# A nanobody against a Thoeris anti-defense 2-like protein

Our starting design is a nanobody that lies across a strand and a neighbouring helix of its target, a Thoeris anti-defense 2-like domain-containing protein from Tenacibaculum. All the structures and changes in binding we discuss are computed, and none has been confirmed by measurement.

Here is the target: MDNNTSTVGTGRSLVDFGEAVKALKEGKRIQRRGWNGKGMFVFMQVPSSVPAEFVPKMSSLPETVKEAFSRRFDSMSKDLKGDADIRYQNQLAMVYPDNNIYGWLASPSDLLSEDWMILD

And here is the starting nanobody: QVQLVESGGGLVQAGGSLRLSCGASGTTIPLPNMGWYRQASGKQRELVASIALNGEAMYADSVKGRFTISRDNAKNTVYLQMNSLKPEDTAVYYCKAVLSYRGRFSNYWGQGTQVTVSS

In silico complex, binder last:
Amino acid sequence: MDNNTSTVGTGRSLVDFGEAVKALKEGKRIQRRGWNGKGMFVFMQVPSSVPAEFVPKMSSLPETVKEAFSRRFDSMSKDLKGDADIRYQNQLAMVYPDNNIYGWLASPSDLLSEDWMILD
Amino acid sequence: QVQLVESGGGLVQAGGSLRLSCGASGTTIPLPNMGWYRQASGKQRELVASIALNGEAMYADSVKGRFTISRDNAKNTVYLQMNSLKPEDTAVYYCKAVLSYRGRFSNYWGQGTQVTVSS
């Protein structure tokens, strides 16, 4: 019998956060057992980027942020400017019942919990 | 090694259409950005369109409304639908892809495909 998994309530195995993180990196959703009735889950947003030349056209950035990036690009060496971009690294996000998405940080209790479910 | 292969270039009359394709091989990892650049004879290479992994597409002003970029993430392939072509669109078109691996971003370029728009 696998010590890292058990089947409770929903027919899904419970895992620790280490296994939950592995599933996140595979594009799967994760949920604490206590969130089950609320429709809440965590997922990993995959990386993306925007070329420097298109940053001024972005609707999602405030003008002051666009200006800050422009100064960063202007200060780059000539060798690097041809490939300059802004980079959105991996981030964790939580979906709430009202379809809002917010950034998510694991609490110490989340990190140590063993009641994680992996959702397909 | 990641390789980009463009196709779909050619000769077309003004007002016509072409569809460019670019497939990325040598990786199954999702690509944070794919895009198209072009270089006309005697000019600097310019960014035409890009599309992020989340589907956000952006265009140079000179092609907005005429060109549409799209991607198929399962195939790691990017497309450029070029409508209402003008002689000014004549150039070598290059595919570019951004790869993210273990938190590091790398850029890859295709060999280019010629598009010629006759009047």

We number each chain sequentially, without an antibody scheme. In CDR1, binder Pro32 and Asn33 hydrogen-bond to the backbone of target Ser49. Binder Leu47, Ser50 and Met58 gather around target Phe54 on the helix, and binder Asp61 pairs with target Lys57. CDR3 reaches target Pro47, Asp83, Arg87 and Gln89. Each variant builds on the running best, initially this design.

## The central strand and the helix

Introduced into the binder, Ser50 to Tyr lowers the predicted affinity. The small serine fits against target Pro51 and Phe54, whereas the tyrosine variant finds no reliable pose. There may be too little room for a ring, and we keep serine.

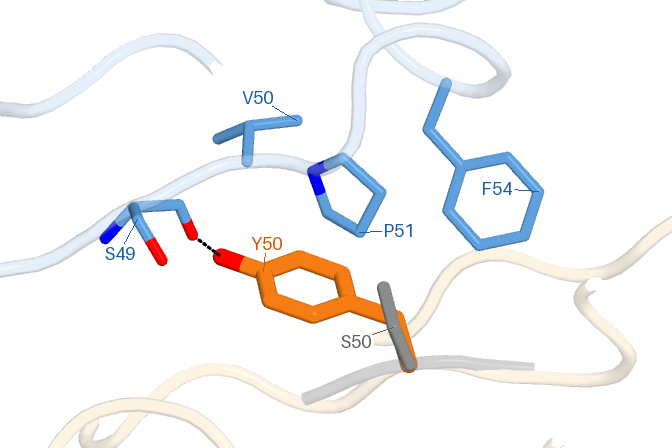
Ser50 to Tyr beside target Pro51 and Phe54, with the old side chain gray, the new one orange and target residues blue. Throughout, dashed lines are the polar contacts of just the one model drawn; the description keeps to bonds found in a majority of the models.

For Pro32 to Phe with Asn33 to Met, the computed verdict is worse binding. The originals rest on target Pro47 and Ser48 and bond to Ser49; their replacements leave the placement uncertain. Losing proline's rigidity or asparagine's polar amide could be responsible, and we take neither replacement.

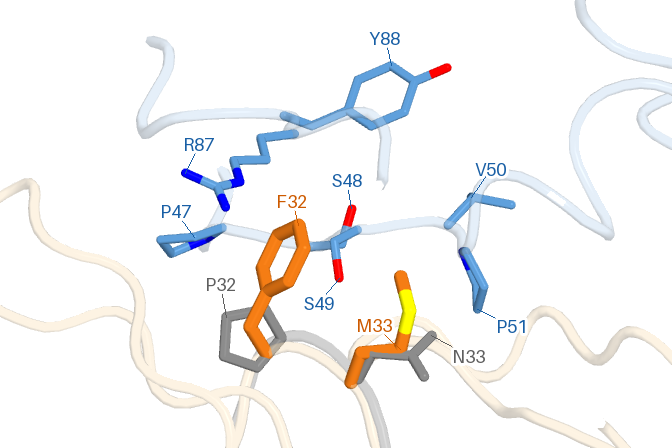
Pro32 to Phe and Asn33 to Met, laid onto the earlier pose, near target Pro47, Ser48 and Ser49.

When Phe105 to Ile enters the running best, predicted binding declines. The phenylalanine lies against target Ser49 and Arg87, and with isoleucine the complex cannot be placed confidently. A branched side chain may be a poor substitute for a flat ring, so phenylalanine stays.

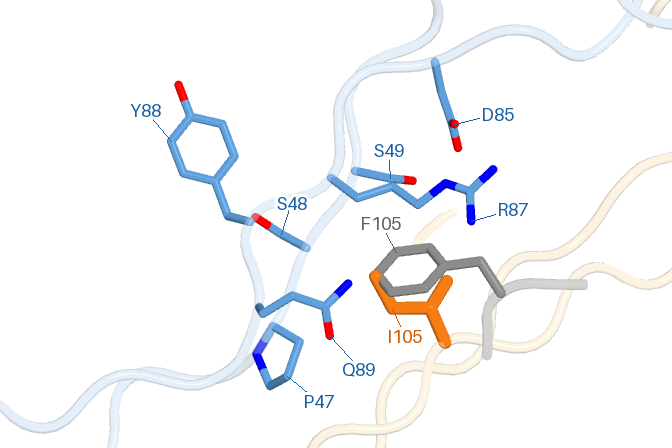
Phe105 to Ile near target Ser49 and Arg87.

With Phe105 to Tyr, predicted affinity shows no real departure from the running best. The ring retains target Ser49 and Arg87 and reaches Gln89, while the tyrosine bonds to the backbone of Ser48 and Tyr88. Those bonds may only repay the cost of taking a hydroxyl out of water. We do not adopt it.

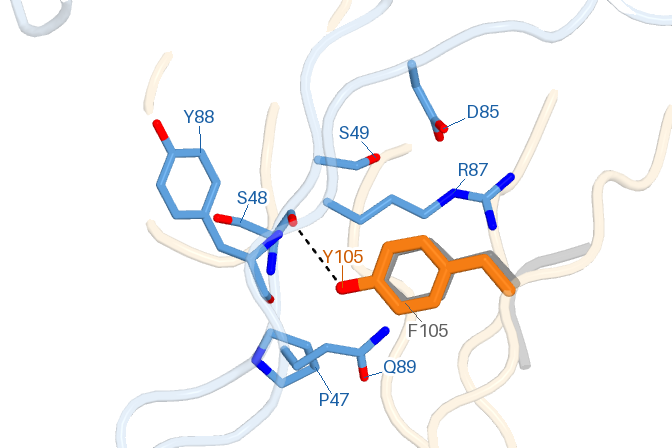
Phe105 to Tyr among target Ser48, Ser49, Arg87, Tyr88 and Gln89.

Relative to the running best, Met58 to Thr makes the modelled interaction weaker. The binder's long methionine spreads over target Phe54, Lys57 and Met58. Threonine gives no dependable pose, plausibly because it is too short and polar to cover that surface. The starting design stands.

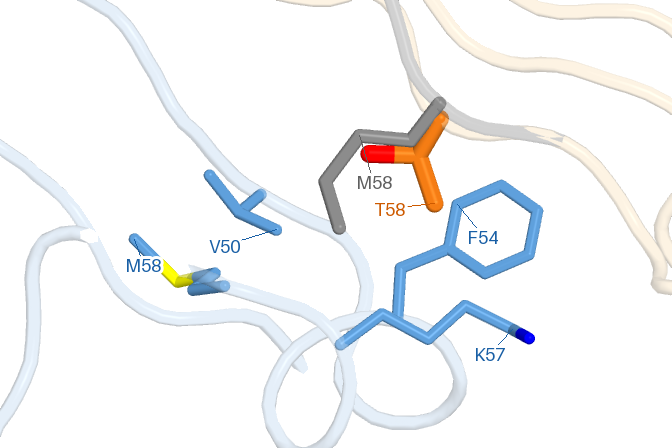
Binder Met58 to Thr, laid onto the earlier pose, beside target Phe54, Lys57 and Met58.

## Around target Val46 and Pro47

Introduced together, Pro30 to Arg and Ser100 to Tyr improve the predicted affinity. Serine touched only target Pro47; tyrosine keeps that contact and also packs against and hydrogen-bonds to Gln89 and Asn90. Arginine merely grazes target Lys25, where proline had no stable contact. The tyrosine looks the likelier contributor, but the pair is not separated, and both go forward.

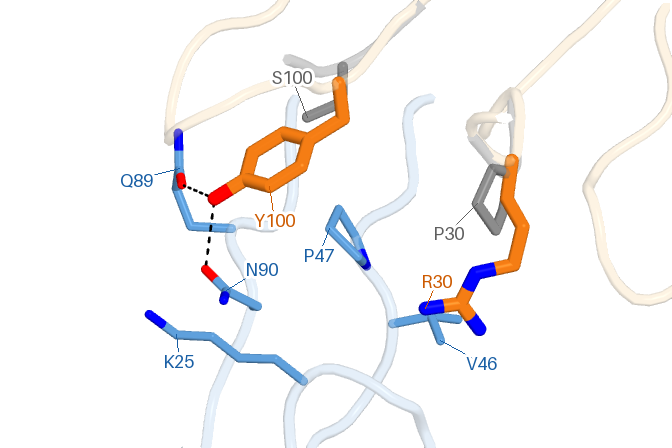
Ser100 to Tyr and Pro30 to Arg, with target Lys25, Pro47, Gln89 and Asn90.

The computed verdict on Leu53 to Val is better binding. By now the leucine only brushes target Val46, whereas valine settles against both Val46 and Ser48. The more compact side chain seems to fit this strand more closely, and we carry it forward.

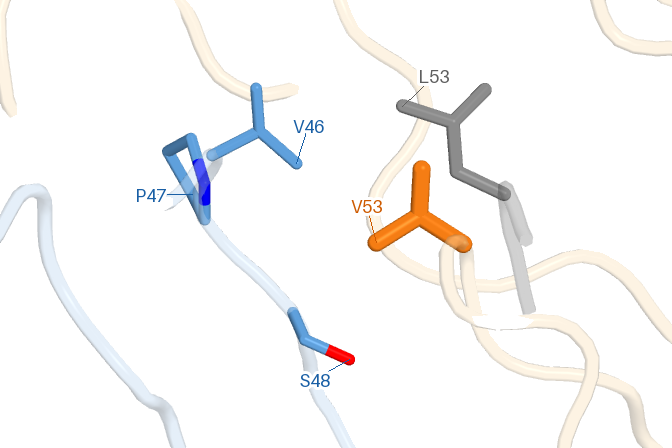
Leu53 to Val beside target Val46 and Ser48.

## CDR3 and target Arg87 to Asn90

When we introduce Phe105 to Gln, predicted binding declines sharply. In the running best, the ring sits among target Pro47, Arg87 and Gln89. Glutamine yields no trustworthy pose, which suggests that a flexible amide cannot replace that broad nonpolar face. We discard it.

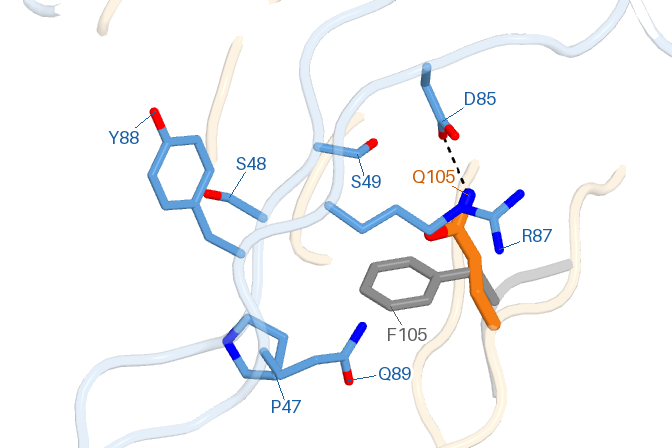
Phe105 to Gln near target Pro47, Arg87 and Gln89.

For Phe105 to Gly with Asn107 to Arg, the prediction is a steep decline from the running best. The ring disappears, as does the asparagine that bonds to target Asp83, and the docking becomes uncertain. Arginine might seem a natural partner for aspartate, but we cannot judge it apart from the glycine. Neither stays.

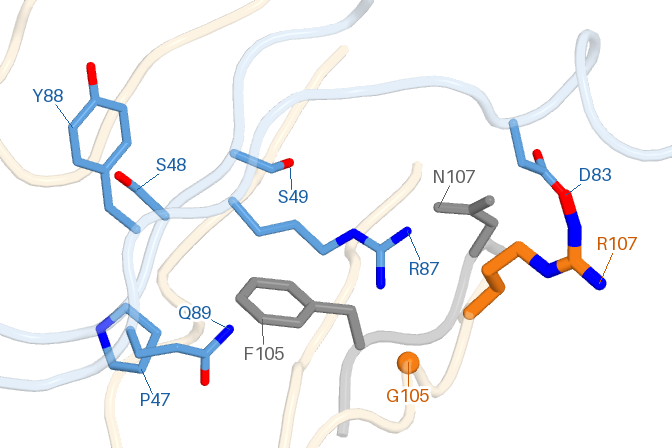
Phe105 to Gly and Asn107 to Arg, with target Pro47, Asp83, Arg87 and Gln89.

Compared with the running best, Gly103 to Arg makes the modelled interaction stronger. Glycine offers only a backbone hydrogen bond to target Gln89. Arginine preserves it, lies along Gln89 and bonds to Asn90. A long side chain with a polar tip appears to suit this amide-rich loop, and it joins the running best.

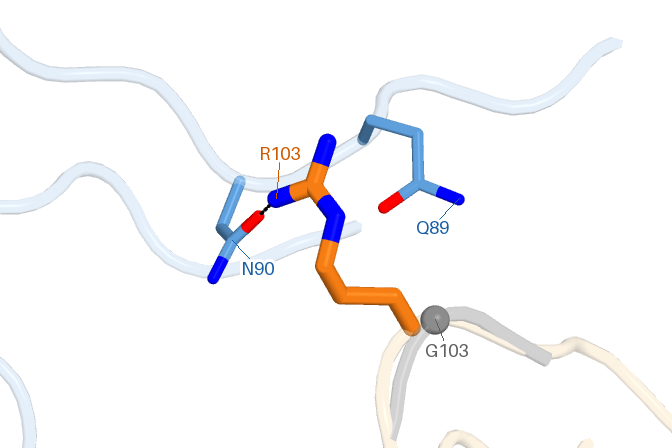
Gly103 to Arg beside target Gln89 and Asn90.

Introduced into this updated binder, Phe105 to Tyr reduces the predicted affinity. Tyrosine again bonds to the backbone of target Ser48 and Tyr88, but this time gives up the ring's contacts with Pro47 and Gln89, and binder Arg103 stops packing against Gln89. A replacement tolerated earlier can evidently become costly once its neighbours change. Phenylalanine remains.

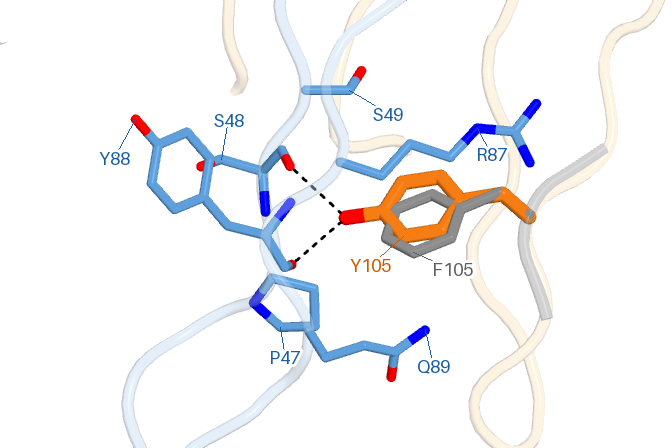
Phe105 to Tyr among target Pro47, Ser48, Arg87, Tyr88 and Gln89.

On Val98 to Ser with Tyr100 to Val, the computed verdict is much worse binding. Serine turns a glancing contact with target Ser49 into a hydrogen bond. Valine at 100, however, holds only target Pro47 and loses the tyrosine's bonds to Gln89 and Asn90. That loss probably dominates, and we drop both.

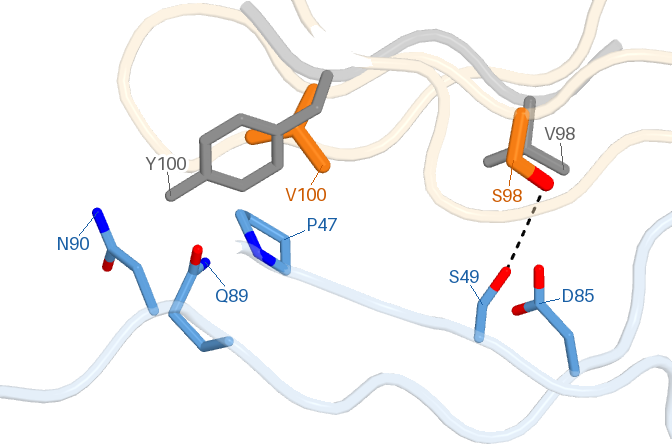
Tyr100 to Val and Val98 to Ser, with target Pro47, Ser49, Gln89 and Asn90.

When Phe105 to Lys goes in, predicted binding falls a long way. Lysine abandons the ring's site for salt bridges with target Asp83 and Asp85. The pose shifts, and binder Tyr100 lets go of target Pro47 and Gln89. The new charge pairs apparently cannot make up for the lost packing, so we leave lysine behind.

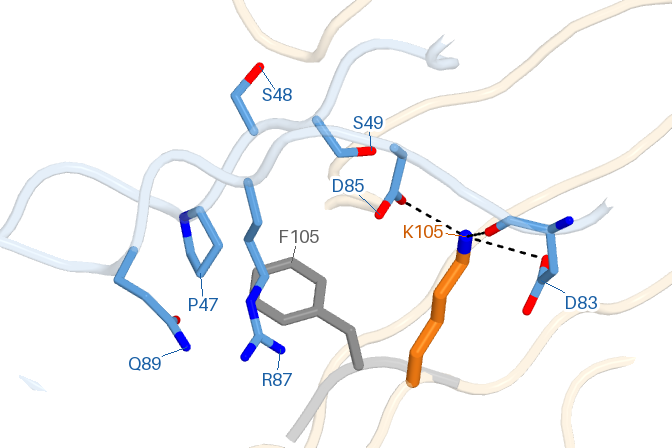
Phe105 to Lys, with target Pro47, Asp83, Asp85, Arg87 and Gln89.

For Asn33 to Thr with Tyr100 to Leu, predicted affinity drops below the running best. Threonine keeps the bond to the backbone of target Ser49 and adds one to its side chain. Leucine still covers target Pro47 and Gln89 but cannot hydrogen-bond to Gln89 or Asn90. This again points to tyrosine's polar contacts, without isolating them. Neither is kept.

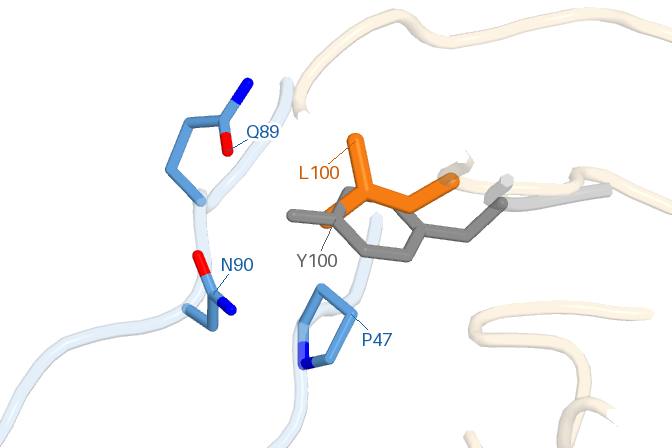
Tyr100 to Leu beside target Pro47, Gln89 and Asn90.

## CDR2 and CDR1 along target Gln45 to Ser49

Relative to the running best, Asn54 to Trp with Tyr59 to Leu makes the modelled interaction neither stronger nor weaker. Asparagine has no lasting contact, while tryptophan covers target Gln45, Val46, Ser48 and Tyr88 and hydrogen-bonds to Val46 and Ser48. Position 59 skims target Phe54 and Lys57 either way. The contacts do not explain the lack of gain, and the running best is unchanged.

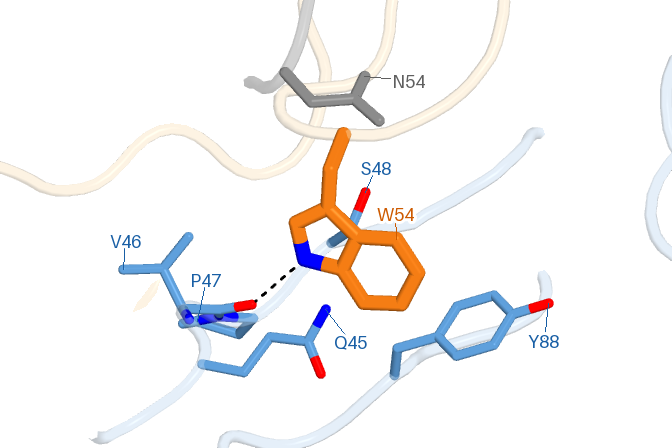
Asn54 to Trp beside target Gln45, Val46, Ser48 and Tyr88.

Introduced together, Ala52 to Pro and Asn54 to Trp raise the predicted affinity. Tryptophan occupies much the same site, and binder Glu56 gains a bond to target Ser59. Proline, like alanine, hardly meets target Ser48 and Ser49, but it may stiffen the loop that presents the tryptophan. Neither replacement is tested alone, and both go forward.

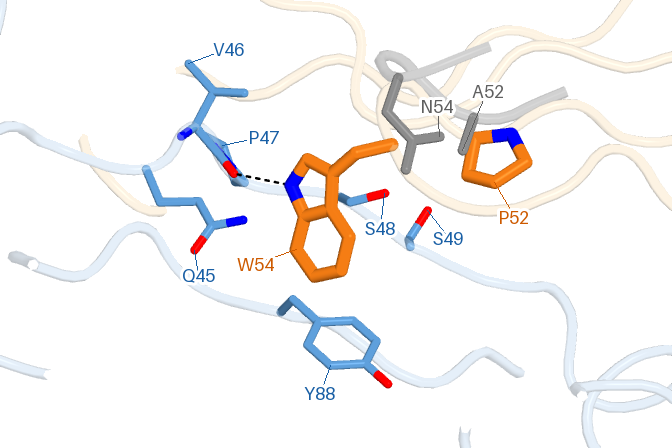
Asn54 to Trp and Ala52 to Pro, with target Gln45, Val46, Ser48, Ser49 and Tyr88.

The computed verdict on Ile29 to Arg with Tyr59 to Leu is steady binding. Position 29 engages the target with neither side chain. Leucine loses the backbone bond that Tyr59 now makes to target Lys57, a bond that has come and gone between variants and may count for little. We pass over both.

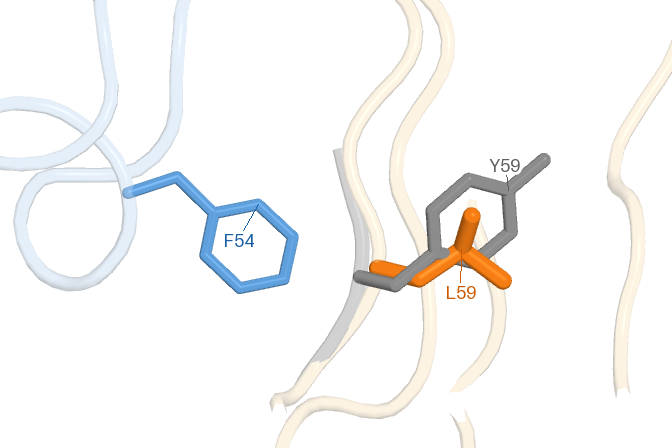
Tyr59 to Leu near target Phe54.

When Ile29 to Arg is introduced alone, predicted binding holds steady. Neither residue makes a consistent contact, and although binder Arg30 slips off target Pro47, the position seems to matter little. Isoleucine stays.

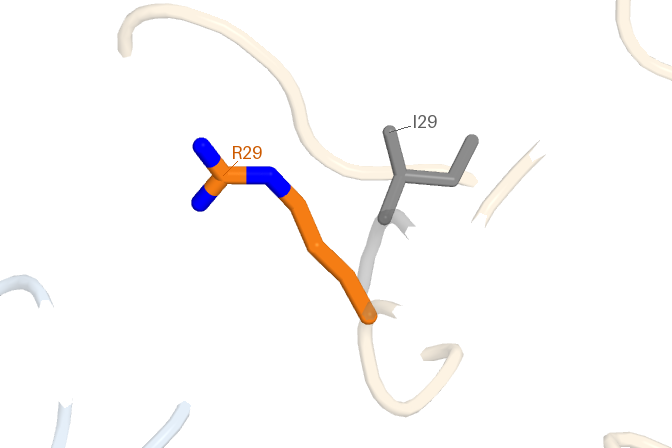
Ile29 to Arg, with no target residue close enough to be drawn.

For Pro32 to Met, the prediction is a large decline from the running best. Proline nestles against target Pro47 and Ser48, with a backbone bond to Ser48; methionine holds neither. Binder Asn33 gains contacts, but Arg30, Tyr100 and Arg103 all lose packing. Proline probably shapes CDR1 in a way that seats the other contacts, and we retain it.

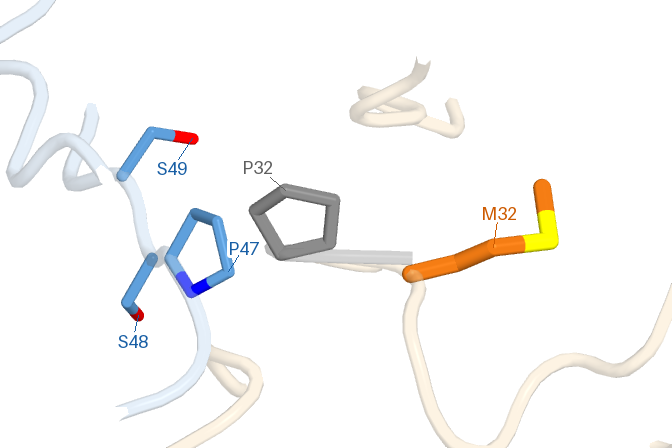
Pro32 to Met near target Pro47, Ser48 and Ser49.

## The whole interface

The best design overall carries Pro30 to Arg, Ala52 to Pro, Leu53 to Val, Asn54 to Trp, Ser100 to Tyr and Gly103 to Arg. It is predicted to bind far better than the start, with moderate confidence in the modelled interface.

Its sequence is: QVQLVESGGGLVQAGGSLRLSCGASGTTIRLPNMGWYRQASGKQRELVASIPVWGEAMYADSVKGRFTISRDNAKNTVYLQMNSLKPEDTAVYYCKAVLYYRRRFSNYWGQGTQVTVSS

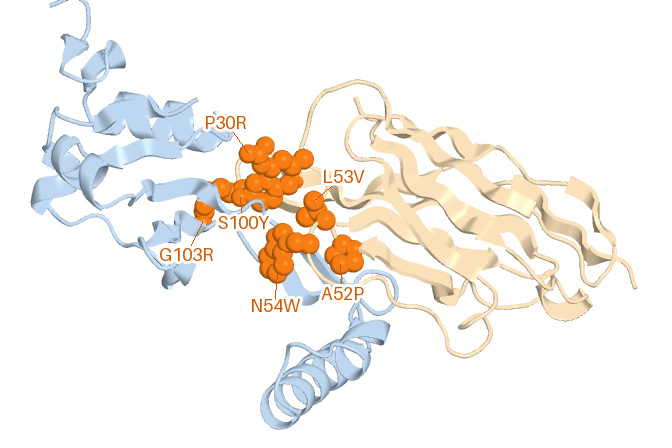
The whole final complex, with the target pale blue, the binder pale orange and side chains that differ from the start as orange spheres.

So what does this target want? Along its strand around Val46 to Ser49, the predictions favor a rigid binder Pro32, a hydrogen-bonding residue at 33, compact Val53, and Trp54 accompanied by Pro52. Against its helix, they favor a small residue at binder position 50 and a long nonpolar one at 58, with Leu47 and the Asp61 salt bridge present throughout but untested.

Around target Pro47 and Arg87 to Asn90, they favor phenylalanine at binder position 105, flanked by Tyr100 and Arg103, which combine packing with hydrogen bonds. They argue against replacing Phe105, even to gain hydrogen bonds or salt bridges, against purely aliphatic residues at 100, and against crowding position 50, shortening Met58 or giving up Pro32.